# Nanobody variants against dynein light chain

The target is dynein light chain from Schistosomatidae.

Target sequence: MTSSDNKLVAVVKYVDMPEEMQNDAVELCYQGMEKFGEECKIATYLKKEFDNRYGKHWHCVVGKSFGSYISHEENKFIFFHLNDYYVILYKAG

Starting nanobody, numbered sequentially along the chain: QVQLVESGGGLVQPGGSLRLSCAASGRTESIKQMNWVRQPPGKGLEWVSGINLDTGLLVYADSVEGRFTIIRDNDKKMVYLQMTSLKTEDTAVYYCAKDRYIVLLGSGGFDSEGQGTQVTVSS

Folding the sequences together gives this model.
Amino acid sequence: MTSSDNKLVAVVKYVDMPEEMQNDAVELCYQGMEKFGEECKIATYLKKEFDNRYGKHWHCVVGKSFGSYISHEENKFIFFHLNDYYVILYKAG
Amino acid sequence: QVQLVESGGGLVQPGGSLRLSCAASGRTESIKQMNWVRQPPGKGLEWVSGINLDTGLLVYADSVEGRFTIIRDNDKKMVYLQMTSLKTEDTAVYYCAKDRYIVLLGSGGFDSEGQGTQVTVSS
């Protein structure tokens, strides 16, 4: 891992989410990557921060390769990647 | 208190390249994020790409991934948008905007001081 590399690139692949929340998701993912580096810890960080900010029942998956098909609350889904980490973050339940 | 000036637009054929420039002047030290947004003919604003100036994080819309690159030069207070593999749907007036572009949707204005730069992709 090249931890000194500051070229972090995010691409928003699919979104049903207000722009402020999109910005939060990407920024929190960056913070999680800096703090932890492990996919499960990054996912936990995003989920807990979103629960705290936007109400309960957020779910997050972080990985380098996966398929998904998700039912979610309207206006509460984002799929993006930050470098080679792919992230889904959504509210359901 | 911040002036943003876009330049570098032009007429190109599909598959062509252009580099847009955004020059910032005034109280630029407080700018945390710079964004490129575009307005296609007769349509609303569409966010294209952004850069977090504190962290260096680059963000792209899916429609421009792999084709556009946002670049900064802090010494010259410049942000660029390098566009390649241009398509007809990229035709728009391109604006740079400071901080969050969500403010751009409020009363019909946006946080850009410039006139934008026209990009036309046509055969």
């Amino acid at each position: 891992m090249t931890s000194s590399d500051n070229k972090l690139v995010a691409v928003v692949k699919y979104v049903d989410m207000p722009e402020e929340m999109q910005n939060d998701a990407v920024e929190l993912c960056y913070q999680g990557m800096e703090k932890f580096g492990e996919e499960c810890k990054i996912a936990t960080y995003l989920k807990k921060e979103f629960d705290n900010r936007y109400g309960k029942h957020w779910h997050c998956v972080v990985g380098k390769s996966f398929g998904s098909y998700i039912s979610h609350e309207e206006n509460k889904f984002i799929f993006f990647h930050l470098n080679d980490y792919y992230v889904i973050l959504y509210k359901a339940g | 208190q911040v002036q943003l000036v876009e330049s570098g637009g032009g007429l190109v054929q599909p598959g062509g390249s252009l580099r847009l420039s955004c020059a910032a002047s005034g109280r630029t030290e407080s700018i945390k994020q710079m964004n490129w947004v575009r307005q296609p003919p007769g349509k609303g604003l569409e966010w294209v790409s952004g850069i977090n100036l504190d962290t260096g994080l680059l963000v792209y819309a899916d429609s421009v991934e792999g084709r556009f690159t946002i670049i900064r030069d802090n010494d010259k207070k410049m942000v660029y948008l390098q566009m390649t593999s241009l398509k007809t749907e990229d035709t728009a007036v391109y604006y740079c905007a400071k901080d969050r572009y969500i403010v751009l949707l409020g009363s019909g204005g946006f946080d850009s001081e410039g006139q934008g730069t026209q990009v036309t992709v046509s055969s």

All structures and binding effects described here are computed predictions, not measurements.

## Step 1: T55M

What happens when methionine replaces Thr55, in the binder's CDR2 loop?

Result: The swap is predicted to boost binding. Thr55 rests against Tyr30 on a target helix, and Met55 keeps that contact while also reaching Glu27, about a turn away. The longer, flexible side chain probably helps by covering more of the helix surface. This variant becomes the incumbent, the best design so far and the base for the next swap.

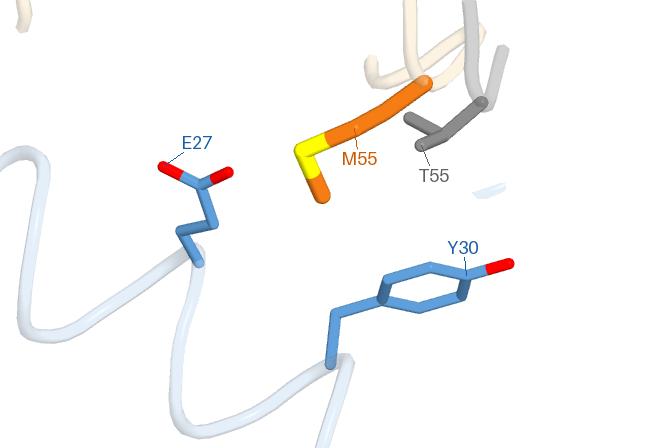
T55M beside target Glu27 and Tyr30, with the old side chain gray, the new one orange and target residues blue. These views use one predicted model apiece and draw its polar contacts as dashes; some don't hold up in repeat predictions, and the text doesn't count them.

## Step 2: L57G

How does the binder fare with glycine in place of Leu57?

Result: It ranks far worse. In the incumbent, Leu57 lies against Leu8 and Val9 of a target strand. The variant has no reliably predicted pose, so its contacts are unknown, but glycine removes the hydrophobic side chain and loosens the backbone, and either could matter. Leu57 stays.

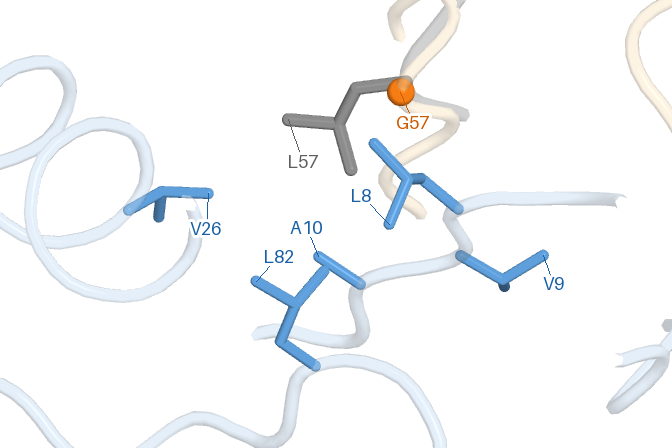
L57G laid onto the incumbent's pose, near target Leu8, Val9, Val26 and Leu82.

## Step 3: L57D and L58I

What if the binder takes aspartate at 57 and isoleucine at 58?

Result: Computed binding goes down sharply, and no trustworthy pose emerges. The incumbent's Leu58 touches target Val9 and forms backbone hydrogen bonds with Leu8 and Ala10, as neighbouring strands do in a sheet. A charge at 57 plausibly suits the greasy Leu8 and Val9 poorly, though the effects of the two swaps cannot be separated. Neither is kept.

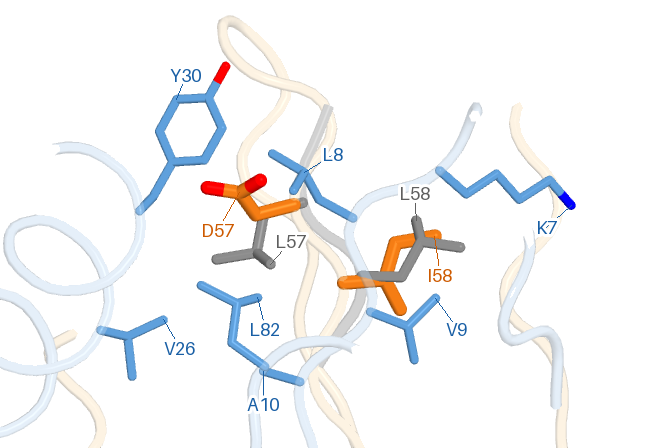
L57D and L58I overlaid on the incumbent's pose, along target Lys7, Leu8, Val9 and Ala10.

## Step 4: I102T

What does threonine do in place of Ile102, in the binder's CDR3 loop?

Result: The design ranks about the same. Ile102 only grazes Glu19 and Asn23 on the target helix, while Thr102 settles against Glu19. Trading a marginal hydrophobic side chain for a small polar one seems to matter little, and the incumbent stands.

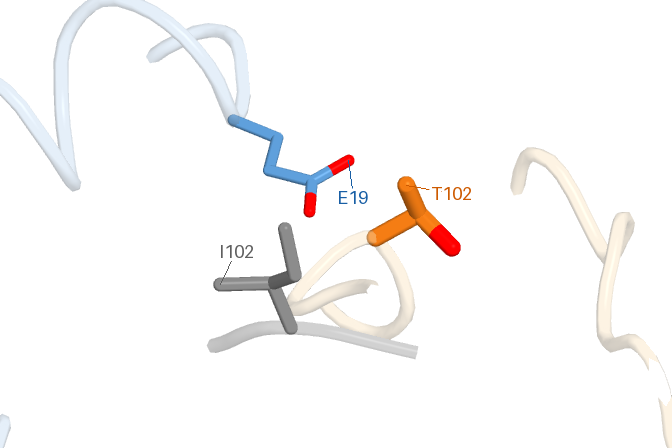
I102T near target Glu19, with the old binder laid onto the new pose.

## Step 5: I102T and L104V

How does that threonine fare when the binder's Leu104 also becomes valine?

Result: The modelled interaction is essentially unchanged. Leu104 has a backbone hydrogen bond to target Gln22, whereas Val104 merely brushes Glu19 and Gln22. Thr102 skims those residues and Asn23. This stretch of loop appears loosely engaged in both designs, and neither swap is carried forward.

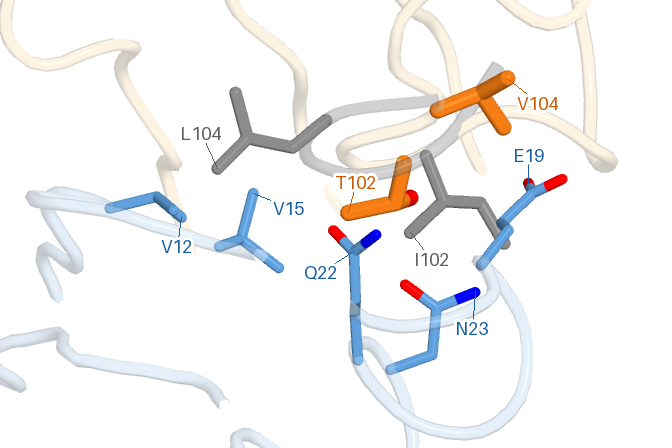
I102T and L104V with target Val12, Val15, Glu19, Gln22 and Asn23.

## Step 6: L58W

What follows from changing the binder's Leu58 to tryptophan?

Result: The variant is expected to be a weaker binder. Trp58 keeps the backbone bonds to target Leu8 and Ala10 and the contact with Val9, and adds Lys7. Binder Gly56 and Ile102 gain backbone hydrogen bonds to target Leu8 and Asn23, respectively, but binder Leu57 loses its contact with Val9. The bulky ring may disturb its neighbour's fit enough to outweigh the gains. Leu58 remains.

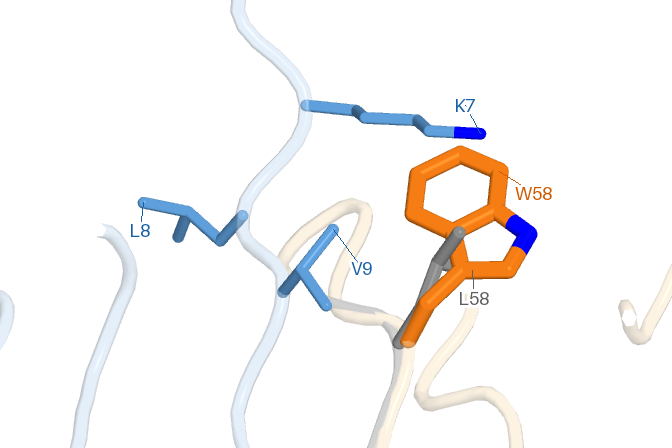
L58W beside target Lys7, Leu8 and Val9.

## Step 7: M55T and L105P

What happens when the binder's Met55 returns to threonine and Leu105 becomes proline?

Result: Computed binding stays roughly level. Thr55 holds on to target Tyr30 but gives up Glu27, and position 105 has no lasting target contact as either residue. Step 1 suggests that threonine should carry a cost. Proline might offset it by stiffening CDR3, but the contacts do not explain the tie. The incumbent keeps Met55 and Leu105.

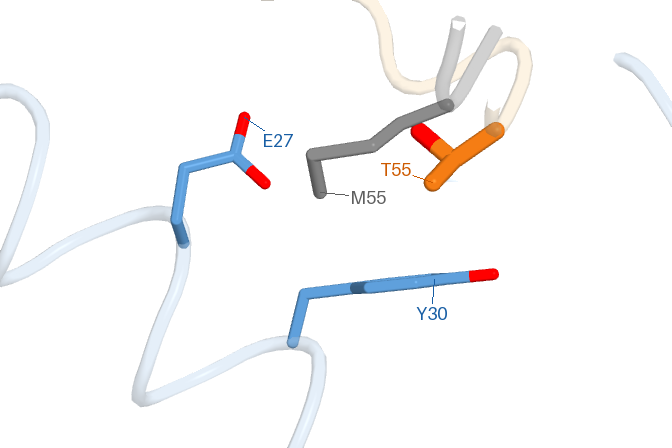
M55T next to target Glu27 and Tyr30.

## Step 8: L57I and D99L

How does the binder respond to isoleucine at 57 together with leucine at 99, in CDR3?

Result: The modelled interaction gets weaker. Ile57 still meets target Leu8 but exchanges Val9 for Val26 and Tyr30 on the helix, and binder Trp47 picks up target Val12. Neither Asp99 nor Leu99 touches the target consistently. Branching close to the backbone may fit poorly at 57, or losing Asp99 may alter the loop. Both swaps are dropped.

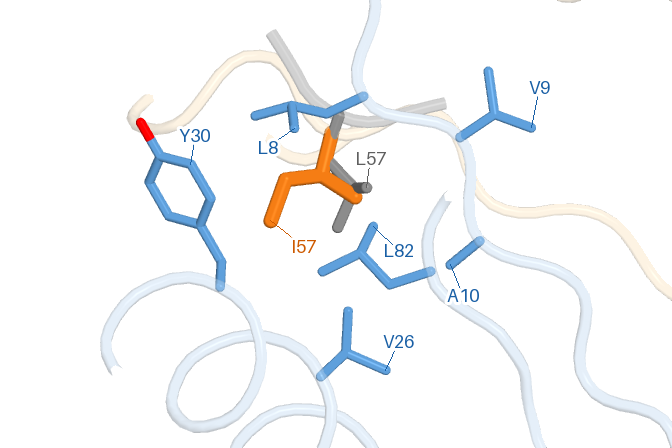
L57I among target Leu8, Val9, Val26 and Tyr30.

## Step 9: M55W and L57Y

What do two aromatic residues, tryptophan at 55 and tyrosine at 57, do for the binder?

Result: They are predicted to diminish binding greatly, and the variant cannot be placed on the target with confidence. In the incumbent, Met55 lies on target Glu27 and Tyr30, and Leu57 on target Leu8 and Val9. Rigid rings may be too bulky where helix and strand meet, although this pair does not show which swap is responsible. The incumbent stands.

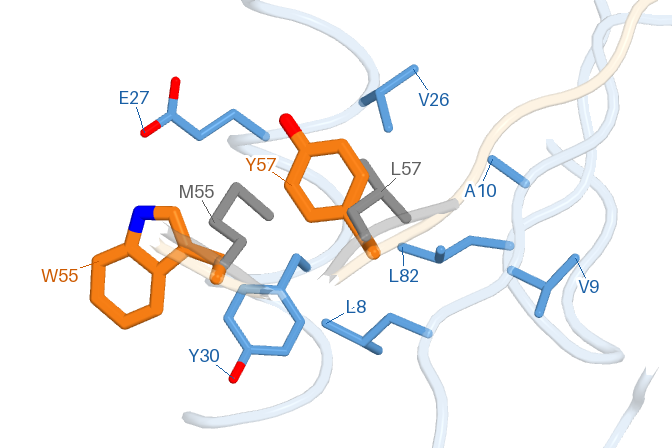
M55W and L57Y laid onto the incumbent's pose, near target Leu8, Val9, Glu27 and Tyr30.

## Step 10: V59Y

What is the effect of tyrosine in place of Val59, on the binder strand that follows CDR2?

Result: The design ranks worse. Tyr59 keeps valine's contact with target Ala10 and extends to Val26, while binder Tyr101 gains a backbone hydrogen bond to target Glu19. However, binder Glu65 loses both its salt bridge to target Lys13 and its hydrogen bond to His81. Those polar losses may cost more than the added packing returns, and the swap is set aside.

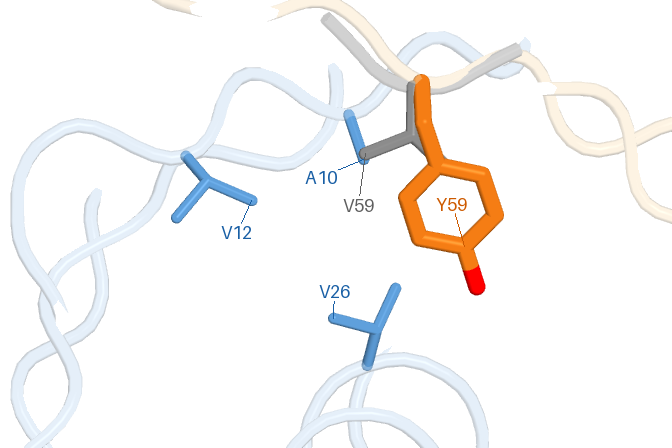
V59Y with target Ala10, Val12 and Val26.

## Step 11: L57Y

How does tyrosine at binder position 57 fare on its own?

Result: Computed binding goes down steeply, with no dependable pose. This swap is therefore enough to cause a large drop without the Trp55 of step 9. Either the ring or its polar hydroxyl could be unwelcome where leucine meets target Leu8 and Val9. Leu57 is retained.

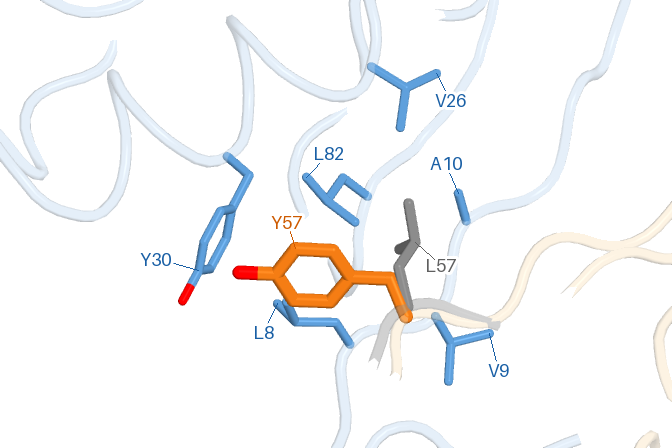
L57Y overlaid on the incumbent's pose, among target Leu8, Val9, Val26, Tyr30 and Leu82.

## Step 12: L57F

What if the binder's Leu57 becomes phenylalanine?

Result: This variant is expected to be a much weaker binder, and its placement is again uncertain. Phenylalanine lacks tyrosine's hydroxyl, so the size and flat shape of the ring are the likelier problem. The site beside target Leu8 and Val9 seems to select for shape as well as hydrophobicity. The incumbent is unchanged.

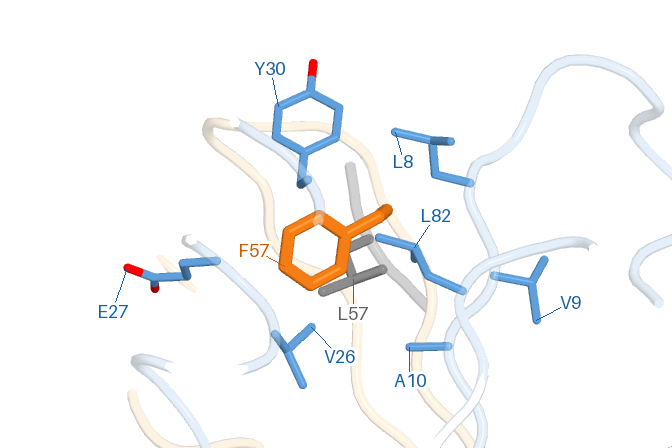
L57F near target Leu8, Val9, Val26, Tyr30 and Leu82.

## Step 13: V59W and I102R

What happens with tryptophan at binder position 59 and arginine at 102?

Result: The modelled interaction gets stronger. Where Val59 touches only target Ala10, Trp59 spans Ala10 and Val12 on the strand and Asn23 and Val26 on the helix. Arg102 replaces isoleucine's glancing contacts with packing and a backbone hydrogen bond at target Glu19. A broad ring plausibly fills the space between strand and helix, and a positive charge suits an acidic neighbour, but this step cannot divide the credit. Both swaps enter the incumbent.

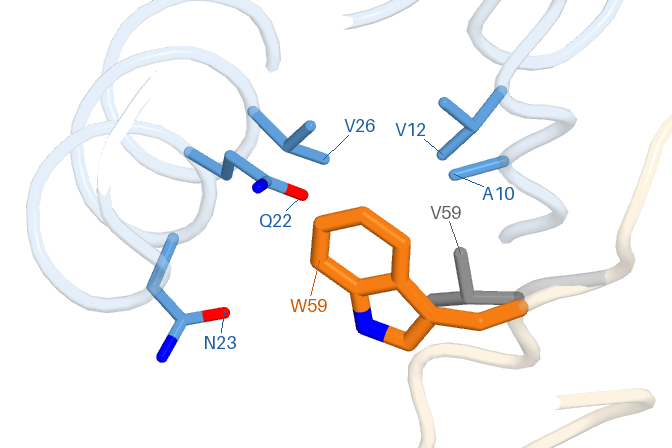
V59W with target Ala10, Val12, Gln22, Asn23 and Val26.

## Step 14: Y101A

How does the binder fare with alanine in place of Tyr101 in CDR3?

Result: Computed binding goes up. Tyr101 makes only faint contact with target Glu19, whereas Ala101 forms a backbone hydrogen bond to it. A methyl side chain cannot hydrogen bond, so the benefit is probably indirect: removing the ring may let the main chain approach the glutamate. Ala101 is carried forward.

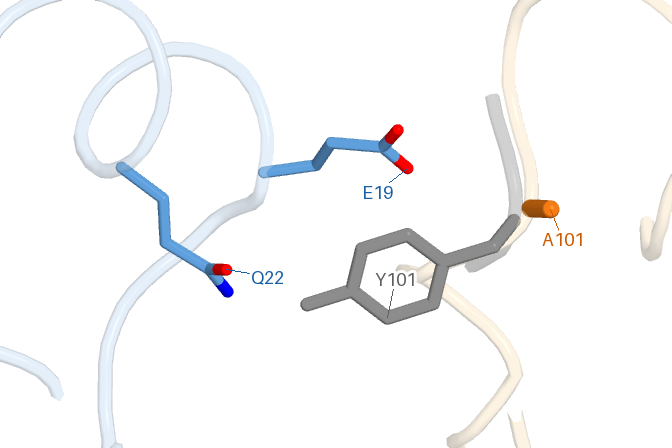
Y101A beside target Glu19 and Gln22.

## Step 15: R102I

What follows when the binder's Arg102 returns to isoleucine?

Result: The design ranks far worse. In the current incumbent, Arg102 lies against target Glu19, forms a salt bridge and a backbone hydrogen bond with it, and hydrogen bonds to Gln22 and Asn23. Ile102 retains only the backbone bond. Binder Arg100 also loses its packing against Glu19, and binder Val103 its backbone bond there. Arginine's long polar side chain appears to anchor the surrounding loop, and it stays.

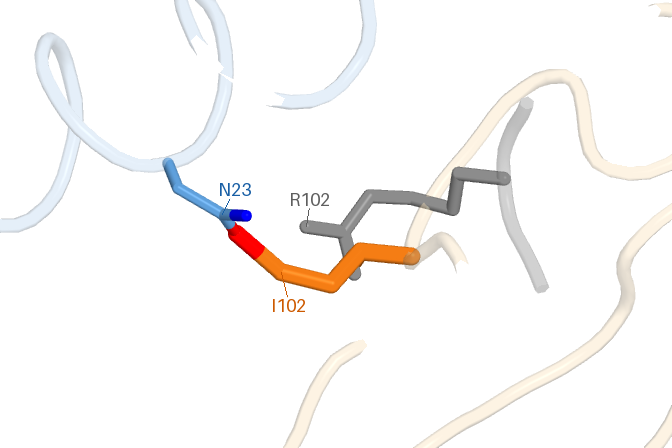
R102I near target Asn23, with the old binder laid onto the new pose.

## Step 16: M55T

What does threonine at binder position 55 do as a single swap in this incumbent?

Result: It is predicted to diminish binding. Met55 rests on target Glu27 and Tyr30, while Thr55 now makes no persistent target contact. This agrees with step 1 and suggests that threonine is too short to engage the helix well. Met55 is kept.

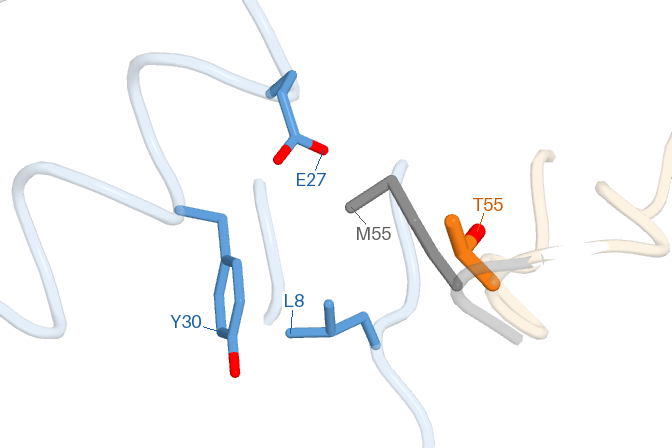
M55T with target Leu8, Glu27 and Tyr30.

## Step 17: L57V and R102L

How does the binder respond to valine at 57 and leucine at 102?

Result: The modelled interaction gets much weaker. The incumbent's Leu57 reaches target Leu8, Val9 and Val26, but the shorter Val57 reaches only Leu8. Leu102 keeps none of arginine's contacts, and binder Val103 loses its backbone bond to target Glu19. New contacts, from binder Trp59 to target Gln22 and from binder Arg100 to target Glu19 and Asn23, evidently do not compensate. Step 15 makes the loss of arginine a likely contributor, while valine's share is unknown. Neither swap is adopted.

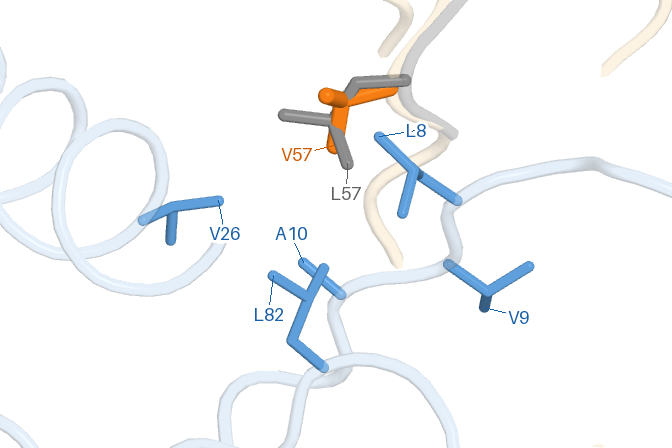
L57V among target Leu8, Val9, Ala10, Val26 and Leu82.

## Step 18: D99G

What is the effect of glycine in place of the binder's Asp99?

Result: Computed binding goes down by a wide margin. Asp99 hardly touches target Glu19 and Gly99 has no stable contact, so direct interactions explain little. Elsewhere, binder Trp59 gains target Gln22, but binder Val103 loses its backbone bond to Glu19. Glycine may leave CDR3 too flexible to hold its binding shape. Asp99 remains.

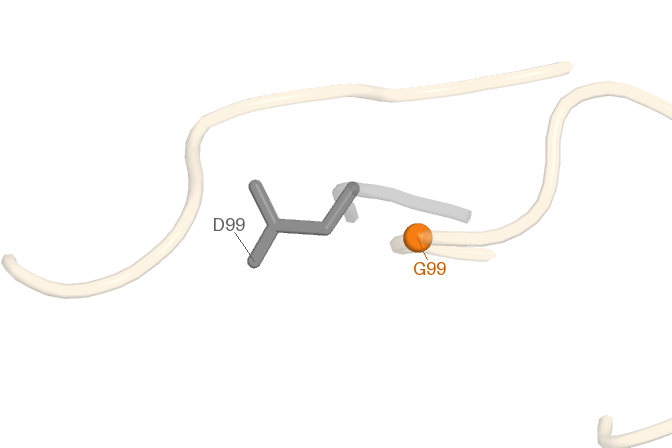
D99G, with no target residue close enough to be drawn.

## Step 19: D99Y

What if the binder's Asp99 becomes tyrosine?

Result: The design ranks about level with the incumbent. Tyr99 leans on target Glu19, which also gains hydrogen bonds from binder Gln33 and the backbone of binder Arg100. Binder Trp59 adds target Gln22. In exchange, binder Arg102 loses its salt bridge, packing and backbone bond with Glu19. The gains and losses seem to cancel, suggesting that this glutamate can be held in more than one way. The swap is not carried forward.

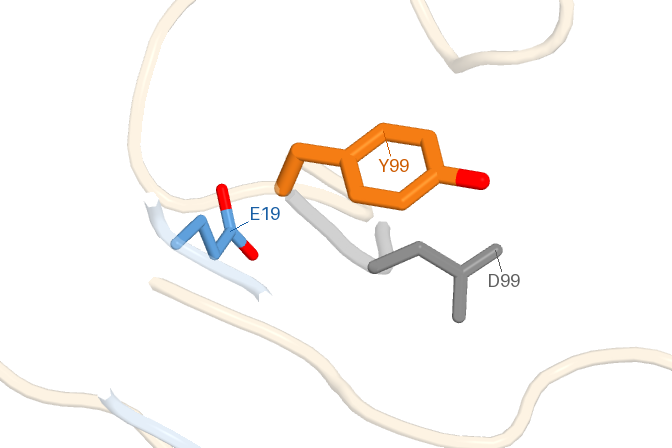
D99Y beside target Glu19, with the old binder laid onto the new pose.

## The final design: T55M, V59W, Y101A and I102R

The best design overall is the incumbent established in step 14. It ranks far better than the starting nanobody, and its interface is predicted with confidence.

Final sequence: QVQLVESGGGLVQPGGSLRLSCAASGRTESIKQMNWVRQPPGKGLEWVSGINLDMGLLWYADSVEGRFTIIRDNDKKMVYLQMTSLKTEDTAVYYCAKDRARVLLGSGGFDSEGQGTQVTVSS

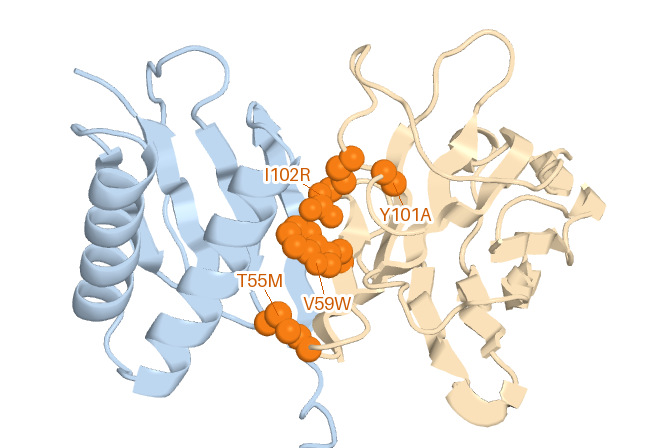
The whole final complex, with the target pale blue, the binder pale orange and the side chains that differ from the start as orange spheres.

## What this target wants from a binder

The predictions favor a binder that pairs with the target's strand and also covers the adjacent helix. Binder Leu58, Tyr60 and Asp62 supply the backbone hydrogen bonds to target Leu8, Ala10 and Val12. The binder's acidic Asp62 and Glu65 form salt bridges with target Lys13, and Glu65 also bonds to target His81.

Around that pairing, the favored side chains are hydrophobic and particular in shape. Methionine at 55 reaches target Glu27 and Tyr30, and leucine at 57 fits against target Leu8, Val9 and Val26. Every variant that replaces Leu57 ranks worse, with glycine, phenylalanine and tyrosine each causing a large predicted loss alone. Tryptophan at 59 bridges strand and helix, though its own contribution is never isolated. Bulk is not a general benefit, since tyrosine at 59 and tryptophan at 58 both lower computed binding.

In CDR3, the predictions favor a loop that offers the backbone of residues 101 to 103 to target Glu19, with a small alanine at 101 and an arginine at 102 that also reaches target Gln22 and Asn23. They argue against exchanging that arginine for an aliphatic residue, and against glycine at 99, where aspartate and tyrosine serve about equally well.